Designing a nanobody against an Rsd/AlgQ anti-sigma factor

Our target is an anti-sigma factor of the Rsd/AlgQ family, from Gammaproteobacteria. The site we are looking at is mostly helical, with hydrophobic and aromatic side chains lying among polar and acidic ones.

Here is the target's sequence: MESYMTTNESASDSVAAKSVGYDRRERIETTVSSLIEERQQVLVAYGKLAGLKSFDDVDPDADDTEKKRVRAAEVRTFLQLLMDYTALGHFEIYQRIIEGKERRRAVKEASDRVYPGIAATTDFIVEFNDKYDRFAATEEEMTTFDSDISKIGEVLATRGELEDEILDALQQR

And here is the starting binder, a nanobody of 115 residues: QLQLVESGGGLVQAGGSMRLSCAASRNITYYLIGWHRQAPGKQRELVAKILRRFTYLADSVKGRFTISRDNTKNTVYLQMNSLKVEDTAVYYCAAQYGFSTADYWGQGTQVTVSS

Every structure and outcome I describe is computed, and none is measured. Numbering runs sequentially along each chain, without an antibody scheme.

At the start, the nanobody's CDR2 loop lies along target residues Q80 to Q95, CDR1 reaches toward target M83, F91 and N129, and CDR3 meets target H90, T122 and V126. A script picks the mutations, and each design is made from the best so far, which I call the current lead.

1. We begin in CDR3 with F99→Y, where the binder's phenylalanine rests against target H90 and T122. Relative to the starting design, the mutation weakens the predicted association, so we keep phenylalanine. The variant cannot be placed reliably on the target, and I can only suggest that the added hydroxyl is hard to accommodate.

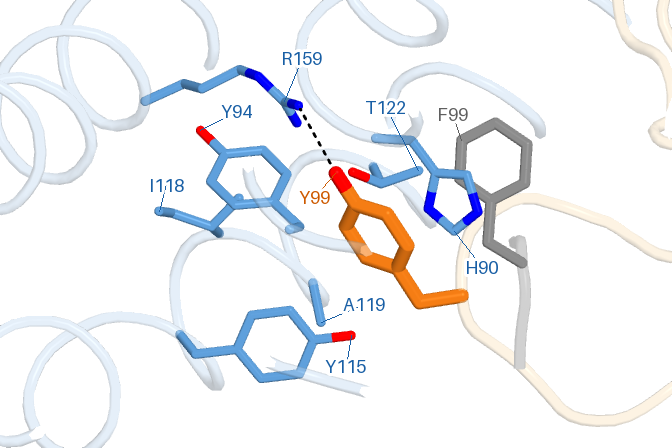
F99→Y near target H90, Y115 and T122, with the old side chain gray, the new one orange and target residues blue. In every panel, a dashed line is a polar contact in that particular model; the discussion ignores those that don't recur across predictions.

2. The binder is changed by Y30→N in CDR1, where the tyrosine lies against target L79, M83, N129 and D133. What follows is a predicted enhancement of binding, and this becomes the current lead. The asparagine only brushes N129 and D133. Elsewhere, binder K49 gains contact with target Q95, while binder L51 and R52 lose contact with target M83 and Q80, respectively. The contacts do not readily explain the gain, though a smaller residue may let the loops settle better.

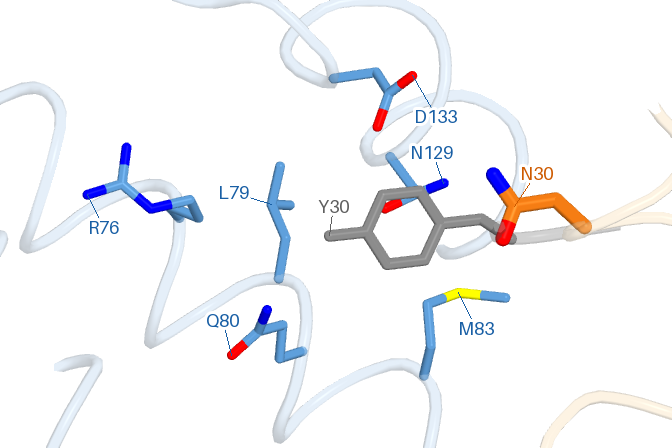
Y30→N beside target L79, M83, N129 and D133.

3. Now take K49→L/R53→Y/Y56→R, all in CDR2. Binder K49 hydrogen-bonds to target H90 and Q95, R53 forms salt bridges with target E38 and D84, and Y56 touches target F91 and Q95 and hydrogen-bonds to E99. For this variant, predicted affinity falls sharply, and the lead stands. No dependable binding geometry emerges. Losing so many polar partnerships is a plausible cause, but this design cannot separate the mutations.

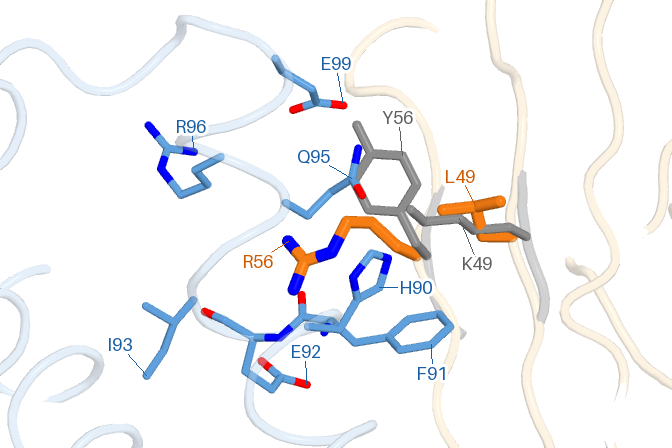
Y56→R and K49→L near target H90, F91, Q95 and E99, with the designs superimposed.

4. L51→R replaces a CDR2 leucine that leans on target F91. Its modelled effect on binding is a large impairment, so leucine stays. The arginine's position is uncertain, but a long, charged side chain probably fits poorly where a compact hydrophobic one meets the ring.

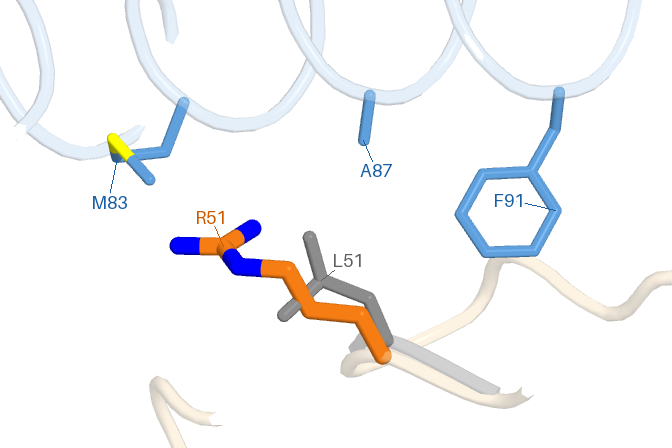
L51→R near target M83, A87 and F91, with the designs superimposed.

5. We return to CDR3 with F99→K. In the current lead, this phenylalanine contacts target T86, H90 and T122. The mutation greatly weakens the predicted association and is dropped. There is no trustworthy complex to inspect, but lysine offers no broad, flat face, and burying its charge would likely be costly.

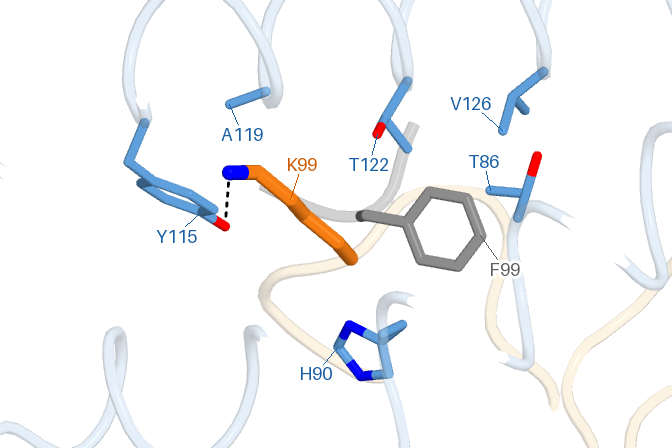
F99→K among target T86, H90, T122 and V126.

6. Here the change is F54→H, at a CDR2 ring nestled against target D84, A87, L88 and F91. What follows is a severe loss of predicted binding, and the lead is unchanged. The variant finds no settled placement. Histidine is still aromatic, but smaller and more polar, so I infer that this patch needs the ring to be hydrophobic.

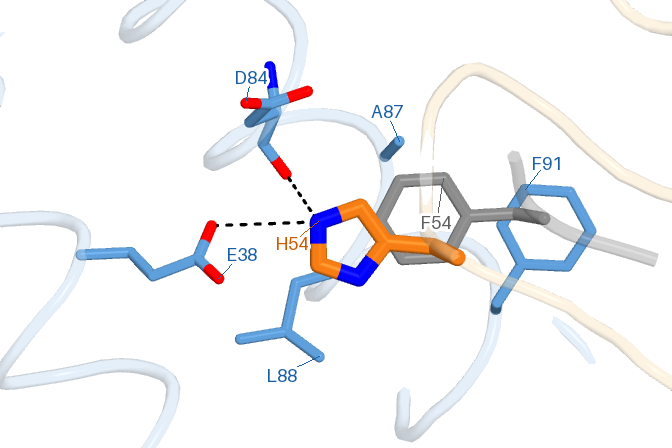
F54→H beside target D84, A87, L88 and F91.

7. K49→L now appears alone. The binder's lysine lies against target F91 and hydrogen-bonds to H90 and Q95. For this variant, predicted affinity falls far below the current lead's, and we keep lysine. The new contacts are unresolved. Leucine can imitate lysine's hydrocarbon stem but cannot donate side-chain hydrogen bonds, which suggests that the charged tip matters.

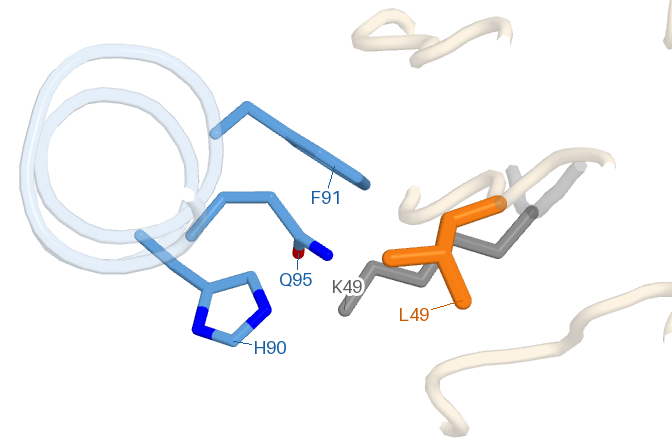
K49→L beside target H90, F91 and Q95.

8. I50→D alters a CDR2 residue that only grazes target F91. The computed verdict is a major impairment of binding, so it goes no further. The complex is poorly defined, and such a light contact hardly explains the loss. Perhaps the isoleucine supports the loop's own structure in a way that a charged aspartate cannot.

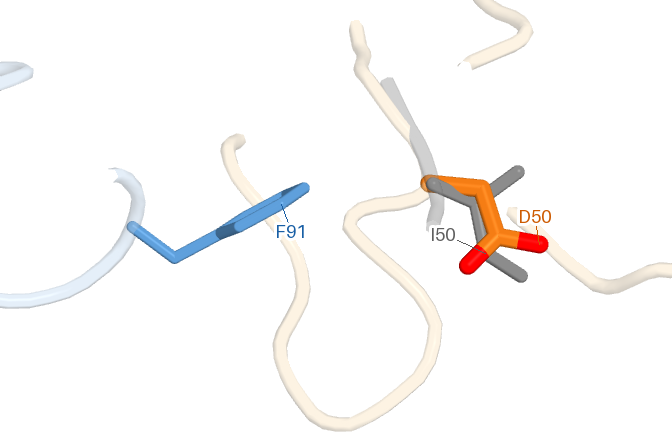
I50→D near target F91, with the designs superimposed.

9. Y56→G removes a CDR2 side chain that touches target F91, Q95 and E99 and hydrogen-bonds to the last of these. Relative to the current lead, it strengthens the predicted association, and we carry it forward with N30. The binder shifts, leaving G56 in faint contact with target M5 and F91. Binder R52 now presses against target D84, and binder F99 reaches target M83. Meanwhile, binder K49 loses its hydrogen bond to target H90, and binder Y97 leaves target D130. Removing bulk may allow a seating worth more than the lost contacts.

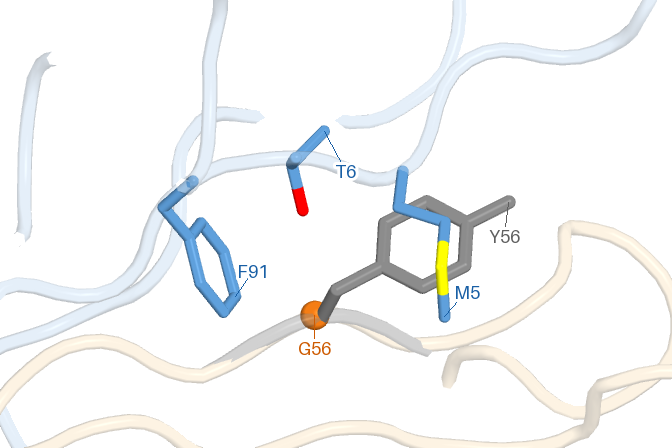
Y56→G near target M5, T6 and F91, with the designs superimposed.

10. Consider K49→V/F54→N/Q96→Y. Binder K49 now touches target M5 and hydrogen-bonds to Q95 and the backbone of F91. Binder F54 covers its patch around target L88, and Q96, in CDR3, skims target Q95 and E99. The predicted consequence is much poorer binding, and the lead holds. No clear arrangement emerges. Earlier single mutations make positions 49 and 54 the suspects, although none of these substitutions is tested alone.

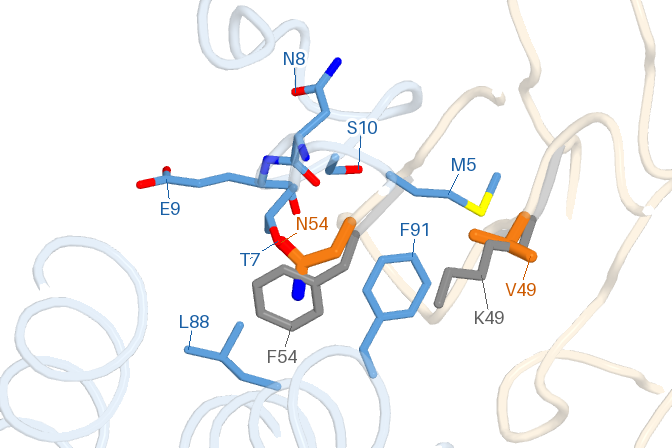
F54→N and K49→V near target M5, L88 and F91, with the designs superimposed.

11. F99→Y comes up again in the shifted binder, where the ring contacts target M83, T86, A87, H90, T122 and V126. Predicted affinity falls relative to the current lead, so phenylalanine remains. This time we can read the contacts, and tyrosine keeps all of them except M83. The ring seems to fit, but its hydroxyl may displace it or be costly to bury.

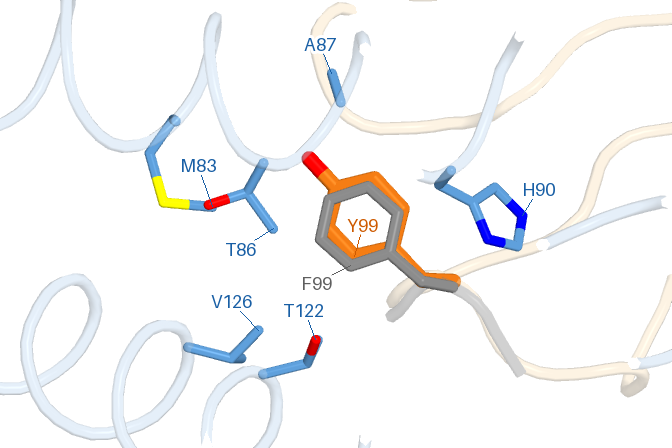
F99→Y among target M83, T86, A87, H90, T122 and V126.

12. R53→K/G56→I/F99→L changes the arginine paired with target E38 and D84, the glycine near target M5 and F91, and the ring between target M83, H90 and V126. The expected effect on binding is a large impairment, and none is kept. The binder's placement is unclear. Lysine preserves charge and leucine hydrophobicity, so shape may matter at those positions, or isoleucine may crowd position 56.

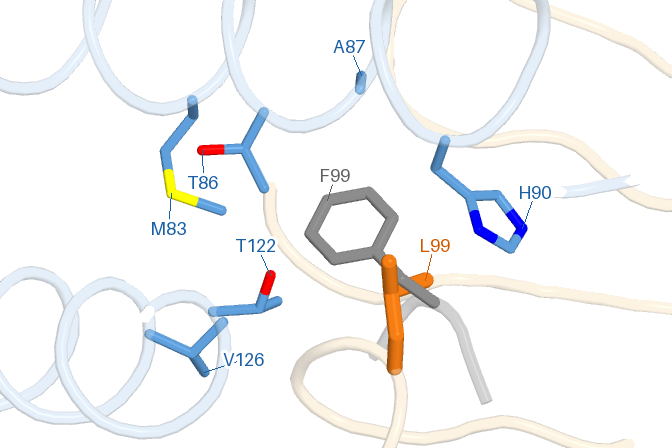
F99→L among target M83, H90, T122 and V126.

13. N30→V/K49→H/G98→L involves all three loops. Binder N30 lightly touches target M83 and N129, G98 just reaches target T122, and K49 bonds to target Q95 and the F91 backbone. Together the mutations greatly weaken the modelled association, and we set them aside. The new contacts cannot be read. Histidine may be too short to replace lysine, though either other mutation could contribute.

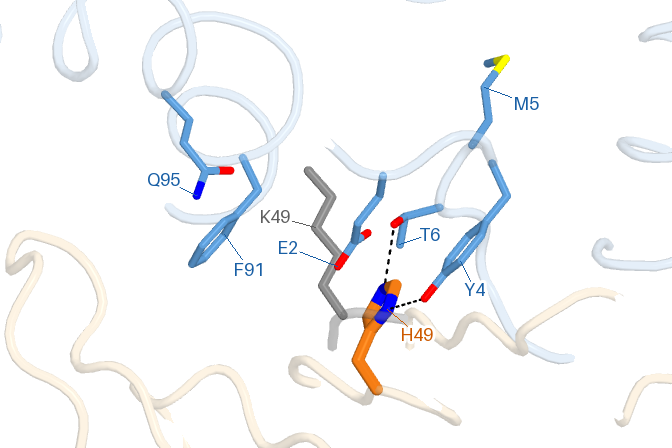
K49→H near target M5, F91 and Q95.

14. The binder is changed by F54→G, deleting the ring that covers target D84, A87, L88 and F91. What follows is a steep decline in predicted binding, so F54 stays. The variant has no well-defined seat. Glycine probably leaves the patch uncovered and loosens the loop, and like histidine it points to a need for hydrophobic bulk.

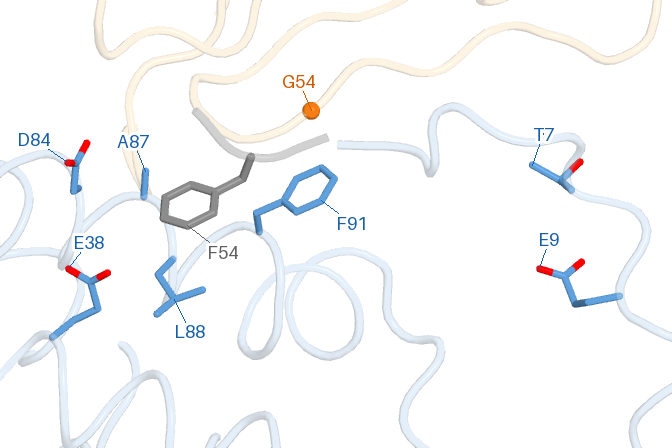
F54→G beside target D84, A87, L88 and F91.

15. L51→T shortens the CDR2 leucine that now touches target A87 and F91. For this variant, computed affinity falls a long way, and the lead is retained. I have no reliable geometry for it. Since both arginine and threonine fare badly, the likely requirement is a nonpolar side chain of about leucine's size.

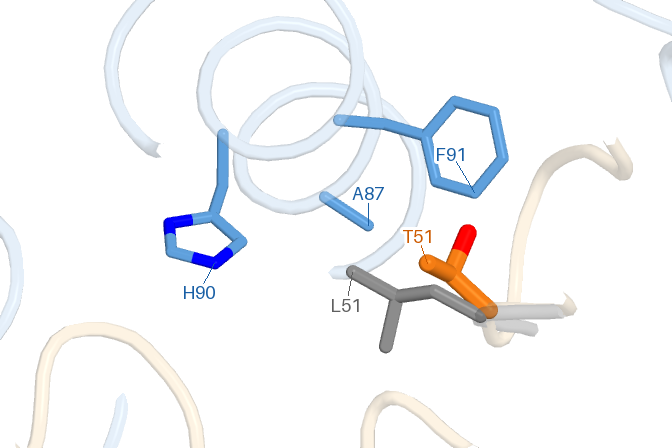
L51→T near target A87, H90 and F91, with the designs superimposed.

16. R53→P/T55→I/F99→A replaces the arginine bridging target E38 and D84, a CDR2 threonine at the edge of target F91, and the ring beside target H90 and T122. The prediction for binding is heavy impairment, and all three are discarded. No convincing complex appears. Lost salt bridges, a backbone constrained by proline and a missing ring could each play a part.

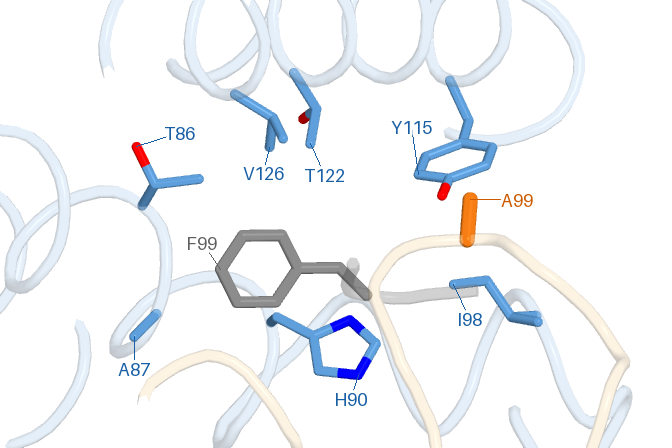
F99→A near target T86, H90, T122 and V126, with the designs superimposed.

17. Y31→A trims a CDR1 tyrosine that has no persistent contact with the target. Relative to the current lead, it strengthens the predicted association, and A31 joins N30 and G56. The alanine makes no lasting contact either, so the interface offers no explanation. An indirect effect on loop shape is possible.

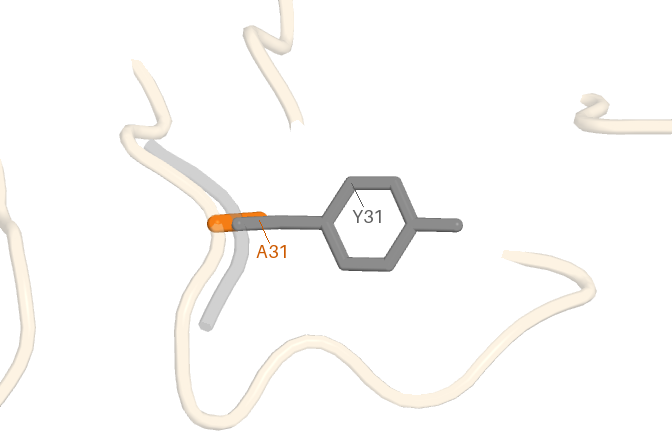
Y31→A, with no target residue near enough to be drawn.

18. Q96→D/S100→T/A102→W reworks CDR3. In the current lead, binder Q96 hydrogen-bonds to target E99, S100 grazes target H90, and A102 has no regular partner. What follows is enhanced predicted binding, and this design takes the lead. The binder shifts, with D96 hydrogen-bonding to target H90 and W102 to target E99. Binder T100 brushes target H90 and I98, while binder T101 loses its contact with I98. Engaging both H90 and E99 may explain the gain, but the credit belongs to the group.

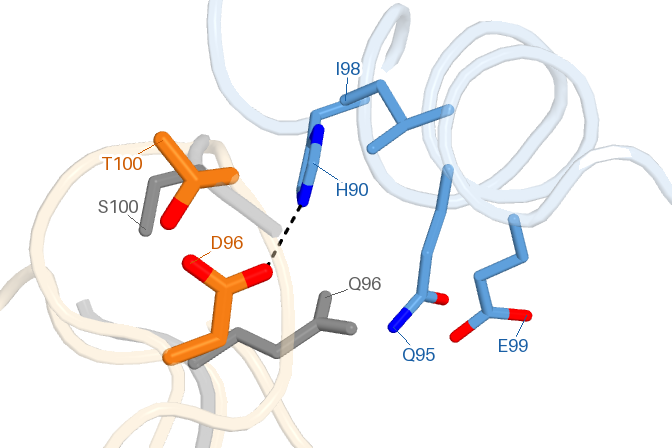
Q96→D and S100→T near target H90, Q95, I98 and E99.

That design is the best overall. It carries Y30→N/Y31→A/Y56→G/Q96→D/S100→T/A102→W and is predicted to bind far better than the start, through a confidently modelled interface.

Here is its sequence: QLQLVESGGGLVQAGGSMRLSCAASRNITNALIGWHRQAPGKQRELVAKILRRFTGLADSVKGRFTISRDNTKNTVYLQMNSLKVEDTAVYYCAADYGFTTWDYWGQGTQVTVSS

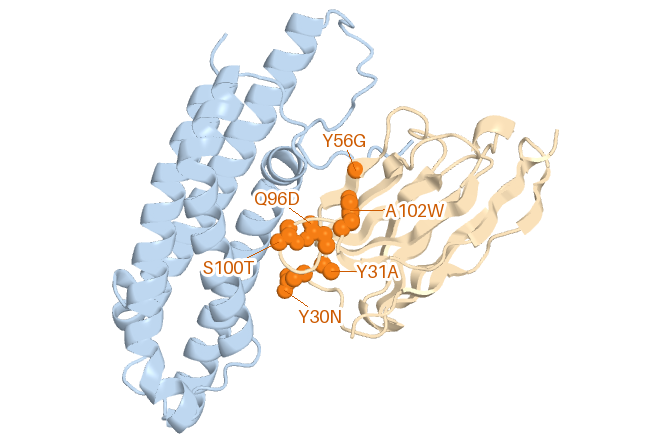
The whole final complex, with the target pale blue, the binder pale orange and side chains that differ from the start as orange spheres.

So what does this target want? The predictions favor a hydrophobic center, with binder L51 and F54 against target A87 and F91, and binder F99 between target M83, H90, T122 and V126. Binder L32, never varied, also meets F91. Around that center they favor matched polar groups, most clearly lysine at binder position 49, bonding to target Q95 and the F91 backbone. Binder R52 and R53 pair with target D84, and R53 also with E38, although R52 is never mutated and R53 only in combinations. In CDR3, an acceptor at 96 for target H90 and a donor at 102 for target E99 are favored as a set with T100.

The predictions also favor smaller residues than tyrosine at binder positions 30, 31 and 56, even where contacts are given up. They argue against removing the charged tip at 49, putting an acid at 50, and adding polarity or losing hydrophobic bulk at 51, 54 or 99, where even a change as modest as F99→Y lowers predicted affinity.